Tuning an antibody against ubiquitin-related modifier 1

The target is ubiquitin-related modifier 1 from Aspergillus oryzae: MTTDTEINPESARPEAHGSLSVTVEFTGGLEMLFSNERKHSVTLPARLSDGGRPSISFLLEYLVKNVMKDERKELFMLEDNVRPGILVLINDADWELEGEEKYELQPADNIVFVSTLHGG

The starting antibody Fv, numbered sequentially along each chain: VH: QVQLVQSGAEVKKPGASVKVSCKASGYTFTDYVINWMRQAPGQGLEWMGWIMIIFGFTTYADKFQGRVTFTLDTSISTAYMELSRLRSDDTAVYYCARNELDSGQRLDYWGQGTLVTVSS VL: DVVMTQSPLSLPVTLGQPASISCRSSQSLLNSDGDNLLHWYLQKPGQSPQLLIYLGSNRFSGVPDRFSGSGSGTDFTLKISRVEAEDVGVYYCMQVSPTPYTFGQGTKLEIK

Predicted starting complex, target first:
């Protein structure tokens, strides 16, 4: 956990050849659905087949399909969005401030999912 | 003082069901996960599954899927494990144990165990 | 399923001498957070298991400092620097990476 140091520009790599890397974290019990692994490095295409950029919506589908070990996707995702009771932080800000599921991911974004009692 | 107190020993015939209770005290029940394990006579420990109390989410080991059900009565801080269609090889001591959310599933306190004997 | 293999299965030890128990997993238990998803438990005669070491190397509250855990990935070791009579029992490692969570077969420590 010594990674708060900024990488200098020469060591930083933009996502080459159409890929994008983000960090995803699961807490509040959600980590149990993802092999008790809180932090995941996720690599996504930088461009989708329609030419658009990956959003949180795309990330959610990716996580359920490729990262989540429990087949019951409704424990995490409901009707193409996070289930009620999951908070989403984008770089430490509540996603409501950033456009929610339509937020377009940026290289090195940190996306945190927290399961809470008070849901939605 | 954290305690998990289980119901008493049971003798069952093959084909019957058994329901073991696990009453928690000395901590905030809903902040934890209850895991169930069993130990056949002279054998090692076997994990059966968990229930995440705050949401009622369950996960069962594949071996027990379809025969085991975990339930809760949060008004009395009690978890239950019901195993159906019992066979003689279900004879074991059954344990409940808790883990804190975000703890990496370390089982810090265990119930005293409940012997279930299945015989004709 | 992840297979956890302990050795030795029987461990007679002279009081005051060190003891060492090995646990090997069929796949790496090291996660991207740098944590090893493995715990050690002791089941004393006639008792429920009790937590000793969590996440490979951390002593649980109240566990004497003669107990230590080490290793990473697939190979883990529990050490007792000076065995006492109260350490008698069966030691289990447990992986909590993928479900189903699995235990080693147990190592029975006895005083010879």
């Amino acid at each position: 956990m010594t990674t708060d140091t900024e990488i200098n520009p020469e060591s930083a790599r933009p996502e080459a050849h159409g890929s994008l890397s983000v960090t995803v974290e699961f807490t509040g019990g959600l980590e149990m659905l993802f092999s008790n692994e809180r932090k995941h490095s996720v690599t996504l295409p930088a461009r989708l087949s329609d030419g658009g950029r990956p959003s949180i919506s795309f990330l959610l589908e990716y996580l359920v399909k490729n990262v989540m070990k429990d087949e019951r996707k409704e424990l995490f995702m409901l009707e193409d969005n996070v289930r009620p009771g999951i908070l989403v932080l984008i770089n430490d800000a509540d996603w409501e401030l950033e456009g929610e599921e339509k937020y377009e991911l940026q290289p090195a974004d940190n996306i945190v999912f927290v399961s809470t009692l008070h849901g939605g | 003082q954290v305690q998990l107190v289980q119901s008493g020993a049971e003798v069952k015939k093959p084909g019957a069901s058994v329901k073991v209770s696990c009453k928690a005290s000395g901590y905030t029940f809903t902040d934890y996960v209850i895991n169930w394990m069993r130990q056949a006579p002279g054998q090692g420990l076997e994990w059966m599954g968990w229930i995440m109390i705050i949401f009622g989410f369950t996960t069962y080991a594949d071996k027990f899927q379809g025969r085991v059900t975990f339930t809760l009565d949060t008004s009395i801080s009690t978890a239950y494990m019901e195993l159906s269609r019992l066979r003689s090889d279900d004879t074991a001591v059954y344990y409940c144990a808790r883990n804190e959310l975000d703890s990496g599933q370390r089982l810090d306190y265990w119930g005293q165990g409940t012997l279930v004997t299945v015989s004709s | 399923d992840v297979v956890m293999t302990q050795s030795p299965l029987s461990l007679p030890v002279t009081l005051g001498q060190p003891a060492s128990i090995s646990c090997r997993s069929s796949q790496s238990l090291l996660n991207s957070d740098g944590d090893n998803l493995l715990h050690w438990y002791l089941q004393k005669p006639g008792q429920s298991p009790q937590l000793l070491i969590y996440l490979g190397s951390n002593r649980f509250s109240g566990v004497p400092d003669r107990f230590s855990g080490s290793g990473s990935g697939t190979d883990f070791t529990l050490k007792i620097s000076r065995v006492e009579a109260e350490d008698v029992g069966v030691y289990y490692c447990m992986q909590v990476s993928p479900t189903p969570y699995t235990f080693g077969q147990g190592t029975k420590l006895e005083i010879k």

Nothing here is measured at the bench; all structures and effects on binding are a model's predictions.

1. What happens when VL Asp33 in CDR-L1 goes to Glu? The starting antibody has no reliable pose, so its contacts are unknown. Prediction: the swap ranks lower. The longer acid leaves the pose unresolved, offering no structural explanation, and the start remains the baseline.

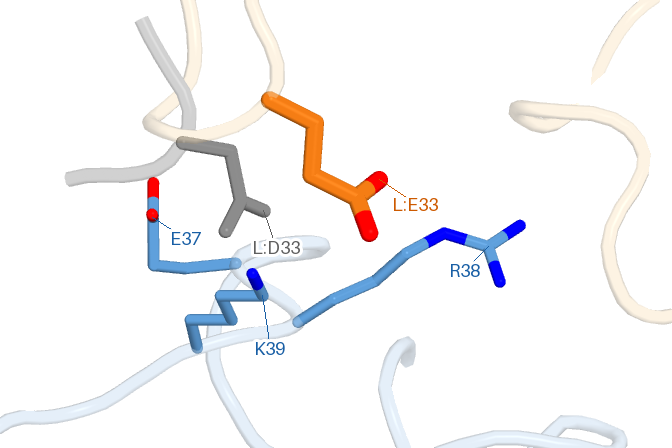
VL Asp33 to Glu, with the old side chain gray, the new one orange and target Glu37, Arg38 and Lys39 blue. The close-ups each come from a single predicted structure, whose polar contacts are dashed; the discussion ignores those that don't recur across predictions.

2. What about VH Met52 to Trp with VH Phe55 to Leu, both in CDR-H2 and without known contacts? Prediction: the pair ranks higher and becomes the baseline. A defined pose emerges, with VH Trp52 against target Gly29, Leu30, Met32 and Ser115, and VH Leu55 grazing target Arg83 and Ser115. A broad ring plausibly suits the backbone that glycine leaves exposed, though either swap may contribute.

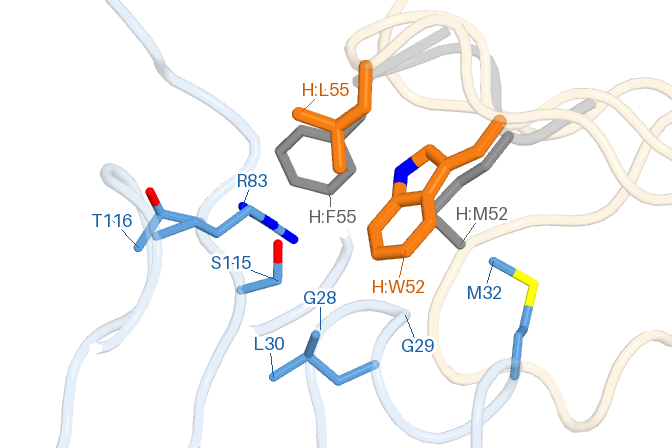
VH Met52 to Trp and Phe55 to Leu, with target Gly29, Leu30, Met32, Arg83 and Ser115.

3. How do VH Gln105 to Met, VL Ser32 to Gln and VL Gly56 to Ala fare? VH Gln105 in CDR-H3 rests on target Met32, VL Ser32 hydrogen-bonds to target Glu37 and Lys39, and VL Gly56 in CDR-L2 has no lasting contact. Prediction: predicted affinity increases greatly, and all three carry forward. VH Met105 gives target Met32 a nonpolar partner, while VL Ala56 stays out of contact. VL Gln32 keeps a backbone bond to target Glu37, lies against His40 and bonds to the Ser41 backbone. Better hydrophobic matching and longer reach may both help.

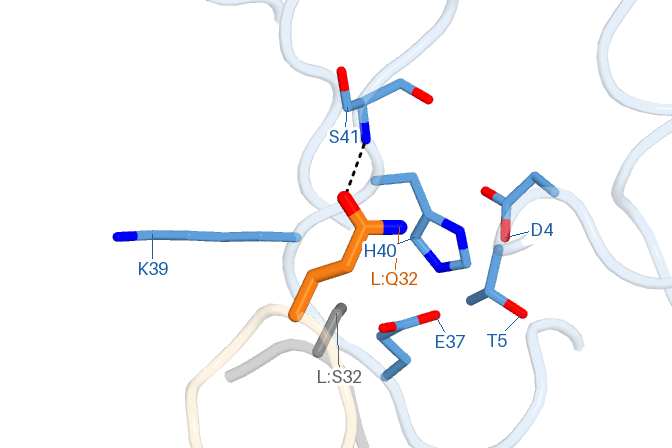
VL Ser32 to Gln, with target Glu37, Lys39, His40 and Ser41.

4. What if VH Trp52 goes to Ile and VL Gln32 back to Ser? The ring covers the patch around target Gly29, and the amide reaches target Ser41. Prediction: the design ranks far lower. VH Ile52 touches only target Met32, and VL Ser32 bonds to target Glu37 and Lys39 instead of reaching Ser41. Both patches lose coverage, so the cost may be shared.

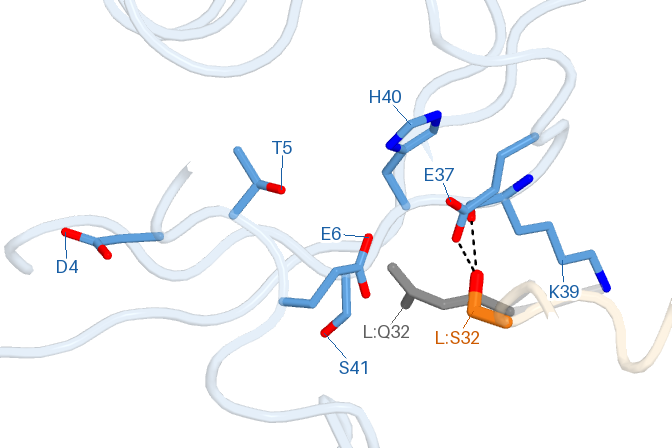
VL Gln32 to Ser, shown with target Glu37, Lys39, His40 and Ser41.

5. And VL Gln32 to Ser alone, replacing the side chain that meets target His40 and Ser41? Prediction: this is computed to be unfavorable. Serine bonds to target Glu37 and the Lys39 backbone but misses those farther strand residues, suggesting that glutamine's length matters in its own right.

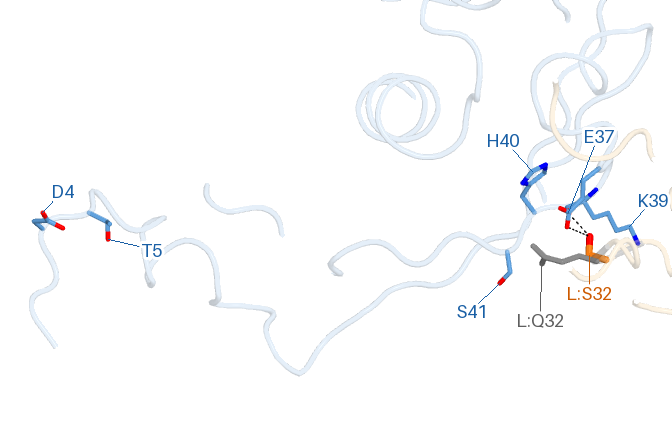
VL Gln32 to Ser, beside target Glu37, Lys39, His40 and Ser41.

6. What follows from VH Leu55 to Tyr, VH Phe57 to Leu and VL Tyr101 to Val? VH Leu55 skims target Arg83 and Ser115, VH Phe57 presses on target Leu75 and Arg83, and VL Tyr101 in CDR-L3 hydrogen-bonds to target Asn36. Prediction: the set is predicted to be strongly deleterious. The model can no longer place the antibody reliably. Losing ring packing and a hydroxyl could matter, as could crowding at VH 55.

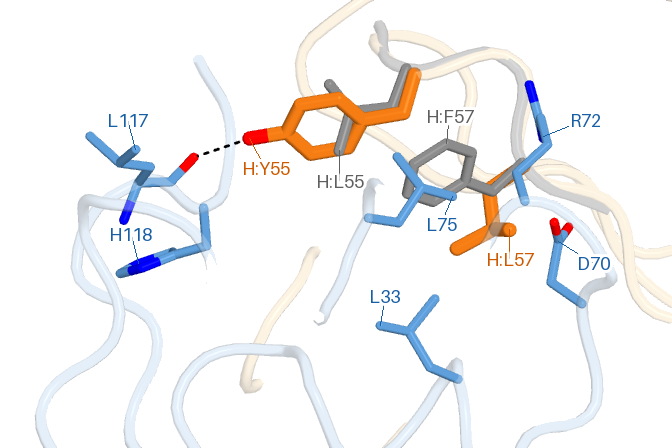
VH Phe57 to Leu and Leu55 to Tyr, with the old binder overlaid on the new pose near target Leu33, Arg72, Leu75 and Leu117.

7. How about VH Thr30 to Asn, Ile54 to Tyr and Leu101 to Tyr? In order, they brush target Gly119, lean on His118, and cover Gly28 and Gly29. Prediction: predicted affinity decreases sharply. VH Asn30 grazes target His118, VH Tyr54 spreads over target Leu117 through Gly119, and VH Tyr101 meets target Gly29, Met32 and His118. Contacts shift as far away as VL Gln32, so the bulky rings may disturb the overall fit.

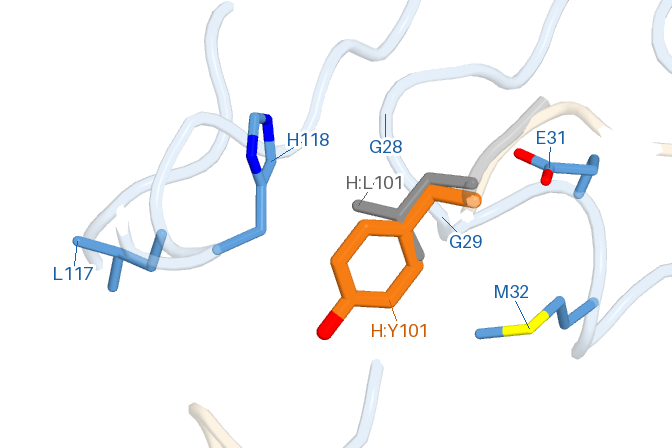
VH Leu101 to Tyr, with target Gly28, Gly29, Met32 and His118.

8. What do VL Asn31 to His and Asp33 to Asn do? The first sits against target Glu37, and the second bonds to the backbone of target Arg38 and Lys39. Prediction: the pair ranks lower. VL His31 gains a hydrogen bond to target His40, but VL Asn33 lacks the backbone bonds and VL Gln32 lets go of target Glu37. A carboxylate probably suits this basic stretch better, though the swaps are not tested separately.

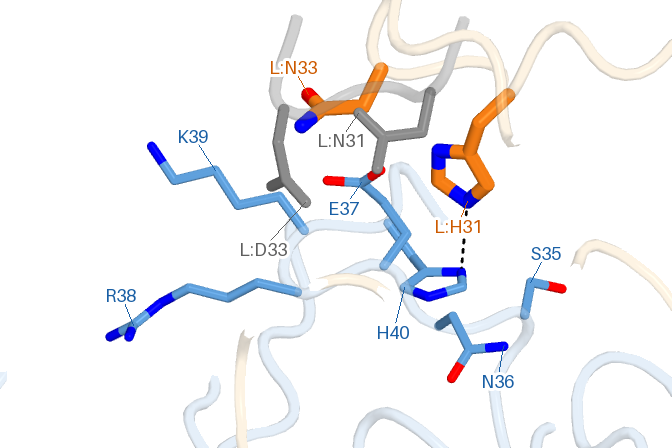
VL Asn31 to His and Asp33 to Asn, with target Glu37, Arg38, Lys39 and His40.

9. What of VH Asp31 to Tyr, Ile54 to Arg and Thr58 to Tyr? They respectively skim target Leu117, rest on His118 and bond to Arg72. Prediction: the combination is computed to be slightly unfavorable. VH Tyr31 finds no stable partner, while VH Arg54 bonds to the target Leu117 backbone. VH Tyr58 keeps the bond to target Arg72, which uses the binder's backbone. Neighboring VH Thr59 loses its own bond to that arginine, perhaps explaining the small cost.

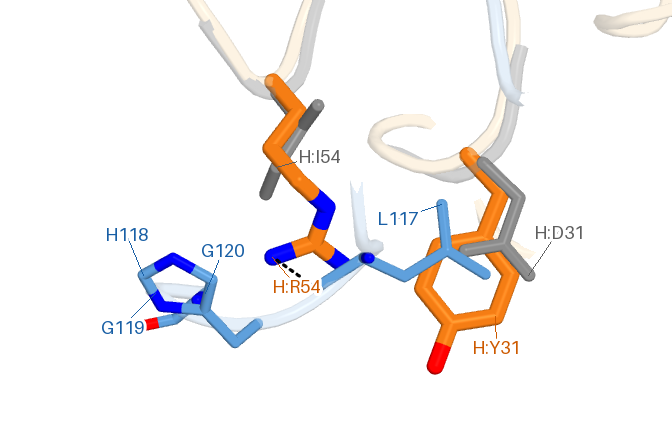
VH Ile54 to Arg and Asp31 to Tyr, with target Leu117 through Gly120.

10. How does the antibody take VH Trp50 to Ala with VH Leu101 to Gln? The CDR-H2 tryptophan lies on target Met32 and Leu33, the CDR-H3 leucine on target Gly28 and Gly29. Prediction: it ranks far lower. No dependable pose remains, plausibly because two nonpolar supports vanish together.

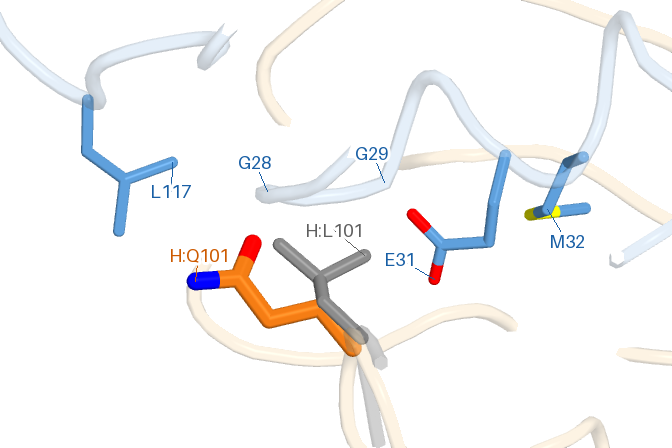
VH Leu101 to Gln, with target Gly28, Gly29, Glu31 and Met32.

11. What about just VH Trp50 to Val, over target Met32 and Leu33? Prediction: the swap is predicted to be highly deleterious. Valine reaches only target Met32, and VH Trp52 trades that residue for target Leu33. The large ring at VH 50 seems both to cover the helix and to position its neighbors.

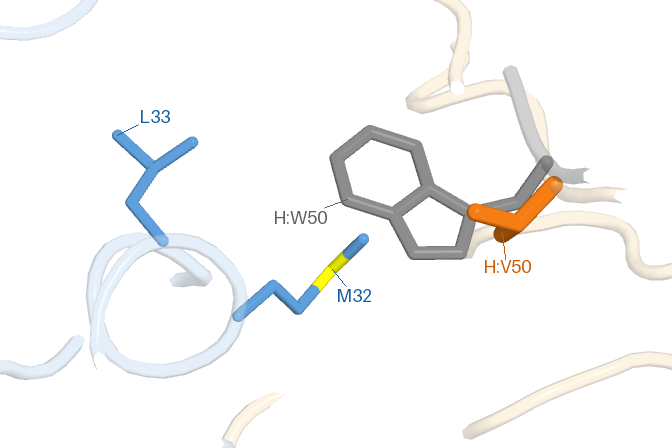
VH Trp50 to Val, with target Met32 and Leu33.

12. How does VH Trp52 to Ile fare alone? The ring spans target Gly29, Leu30, Met32 and Ser115. Prediction: predicted affinity decreases. Isoleucine keeps only target Met32, and VH Leu101 comes off target Gly28 and Gly29. Being hydrophobic is apparently not enough without a wide, flat face.

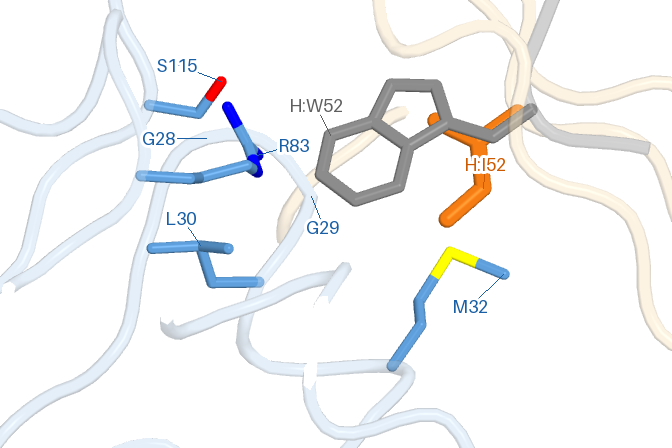
VH Trp52 to Ile, with target Gly29, Leu30, Met32 and Ser115.

13. What happens with VL Leu37 to Ser, where CDR-L1 leans on target Asn36? Prediction: the swap is predicted to be roughly neutral, and the baseline stays. Serine only brushes target Ser35 and Asn36, and VL Asp33 loses some contacts, while VH Leu101 gains target Met32 and His118. These shifts may cancel out.

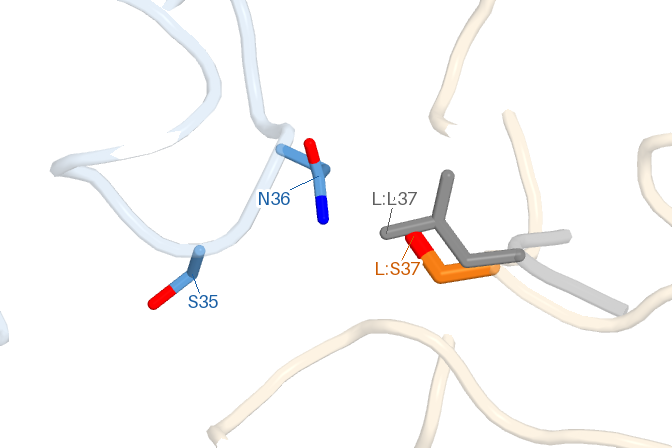
VL Leu37 to Ser, with target Ser35 and Asn36.

14. What comes of VH Thr58 to Ser, VH Met105 to Gln and VL Ser97 to Gly? In turn, they bond to target Arg72, press on Met32, and graze Ser35 and Asn36. Prediction: the trio is computed to be very unfavorable. VH Ser58 and VL Gly97 preserve the old contacts, but VH Gln105 only skims target Met32 and Asn36, and VH Trp50 and Trp52 both lose packing. A polar amide in this oily cluster is the likeliest cause, though it is not isolated.

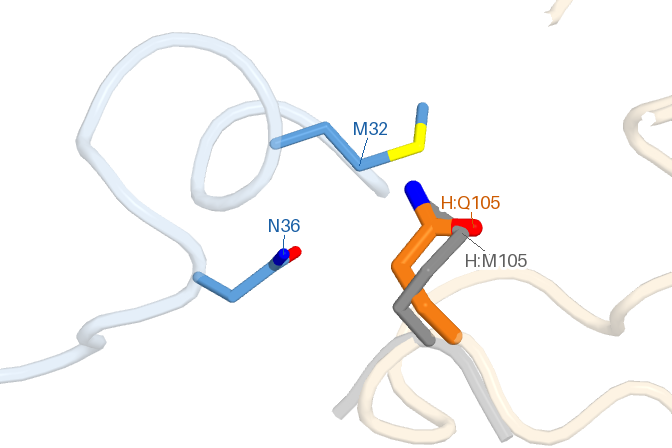
VH Met105 to Gln, with target Met32 and Asn36.

15. And VH Trp50 to Ile with VH Ile54 to Asn? The former covers target Met32 and Leu33, the latter target His118. Prediction: the design ranks much lower. VH Asn54 still meets target His118, but VH Ile50 holds only target Met32, and VH Trp52 slips off target Leu30 and Ser115. The resemblance to trial 11 points to the missing ring.

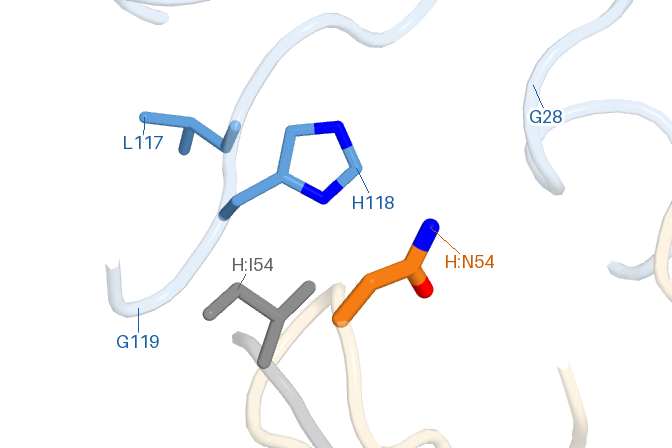
VH Ile54 to Asn, with target Leu117, His118 and Gly119.

16. What does VH Trp52 to Thr do where the ring meets target Gly29, Leu30, Met32 and Ser115? Prediction: predicted affinity decreases steeply. Threonine scarcely reaches target Met32, which VH Trp50 also loses. Smaller and more polar than isoleucine, it probably replaces even less of the ring's surface.

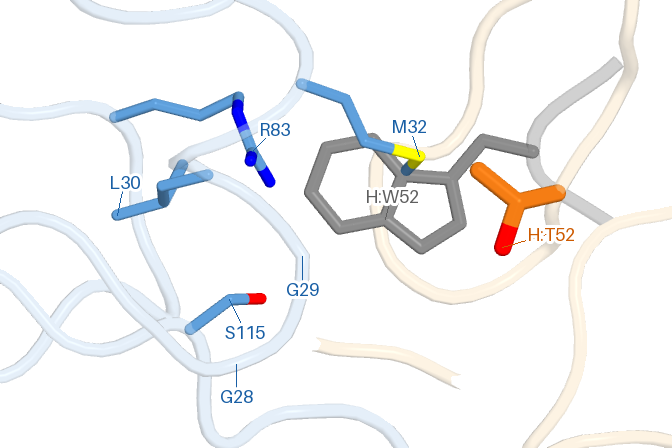
VH Trp52 to Thr, with target Gly29, Leu30, Met32 and Ser115.

17. What about VL Pro98 to Asp, at a CDR-L3 position with no persistent target contact? Prediction: the swap is predicted to be beneficial and joins the baseline. Aspartate lightly touches target Lys69, too little to explain the gain with confidence. A polar group near the lysine may help, or the loop may settle better without proline.

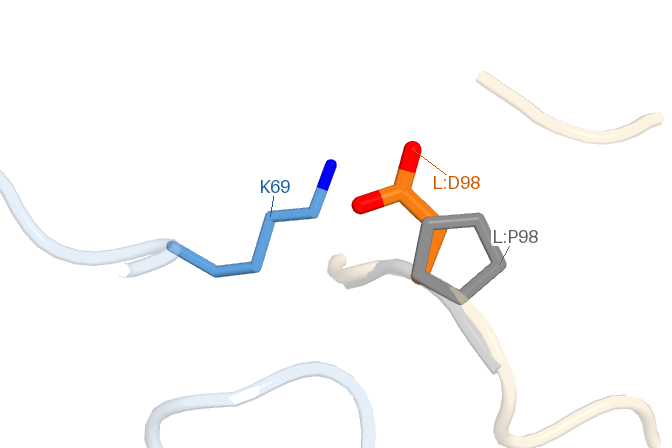
VL Pro98 to Asp, with target Lys69.

18. How do VH Ser103 to Lys and VL Asp98 to Asn fare? The old residues graze target Glu31 and Lys69, respectively. Prediction: the pair ranks about level and is not kept. VH Lys103 makes no lasting contact, and VL Asn98 still brushes target Lys69. Negative charge at VL 98 therefore looks dispensable, unless the two swaps offset each other.

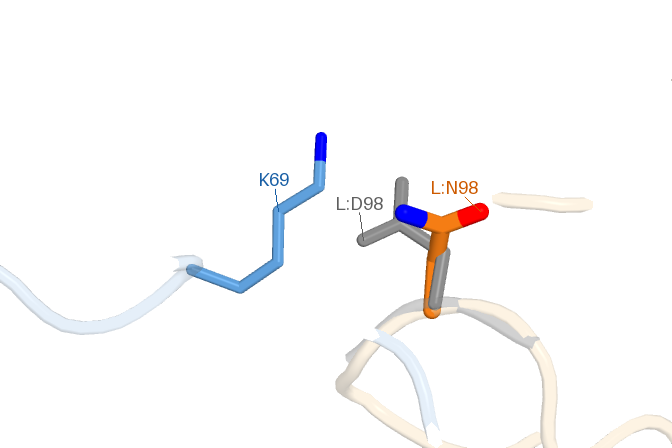
VL Asp98 to Asn, with target Lys69.

The best design comes from trial 17 and ranks far above the start, with a confidently modelled interface. It carries VH Trp52, Leu55 and Met105, plus VL Gln32, Ala56 and Asp98: VH: QVQLVQSGAEVKKPGASVKVSCKASGYTFTDYVINWMRQAPGQGLEWMGWIWIILGFTTYADKFQGRVTFTLDTSISTAYMELSRLRSDDTAVYYCARNELDSGMRLDYWGQGTLVTVSS VL: DVVMTQSPLSLPVTLGQPASISCRSSQSLLNQDGDNLLHWYLQKPGQSPQLLIYLASNRFSGVPDRFSGSGSGTDFTLKISRVEAEDVGVYYCMQVSDTPYTFGQGTKLEIK

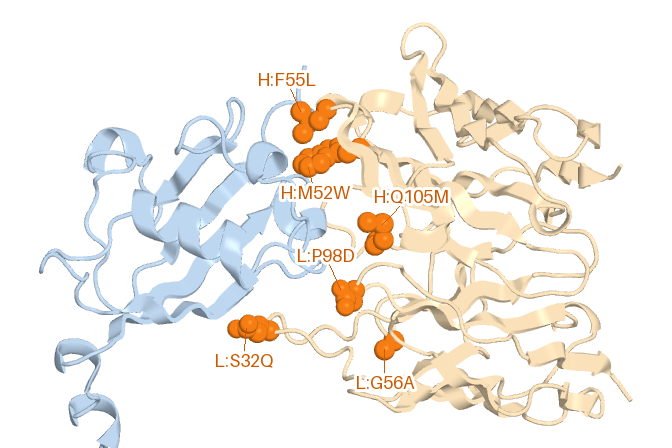
The final complex, with the target pale blue, the binder pale orange and side chains changed from the start as orange spheres.

The predictions favor a broad nonpolar cover over target Gly28 through Leu33. Tryptophans at VH 50 and 52 have the firmest support, since smaller replacements rank lower even as single swaps. VH Met105 on target Met32, VH Leu101 on the target glycines and VH Phe57 on target Leu75 and Arg83 also appear useful, though that evidence comes from combined swaps.

Along target Asn36 through Ser41, the predictions favor hydrogen-bonding partners: the long amide of VL Gln32 and, less certainly, the carboxylate of VL Asp33 and the hydroxyl of VL Tyr101. VL 98 does better with Asp than Pro and may accept Asn, while VL 37 tolerates Ser. The changes to avoid are shrinking either tryptophan, shortening VL Gln32 and, more tentatively, putting polar amides at VH 101 or 105 or bulky rings at VH 54 and 101 together.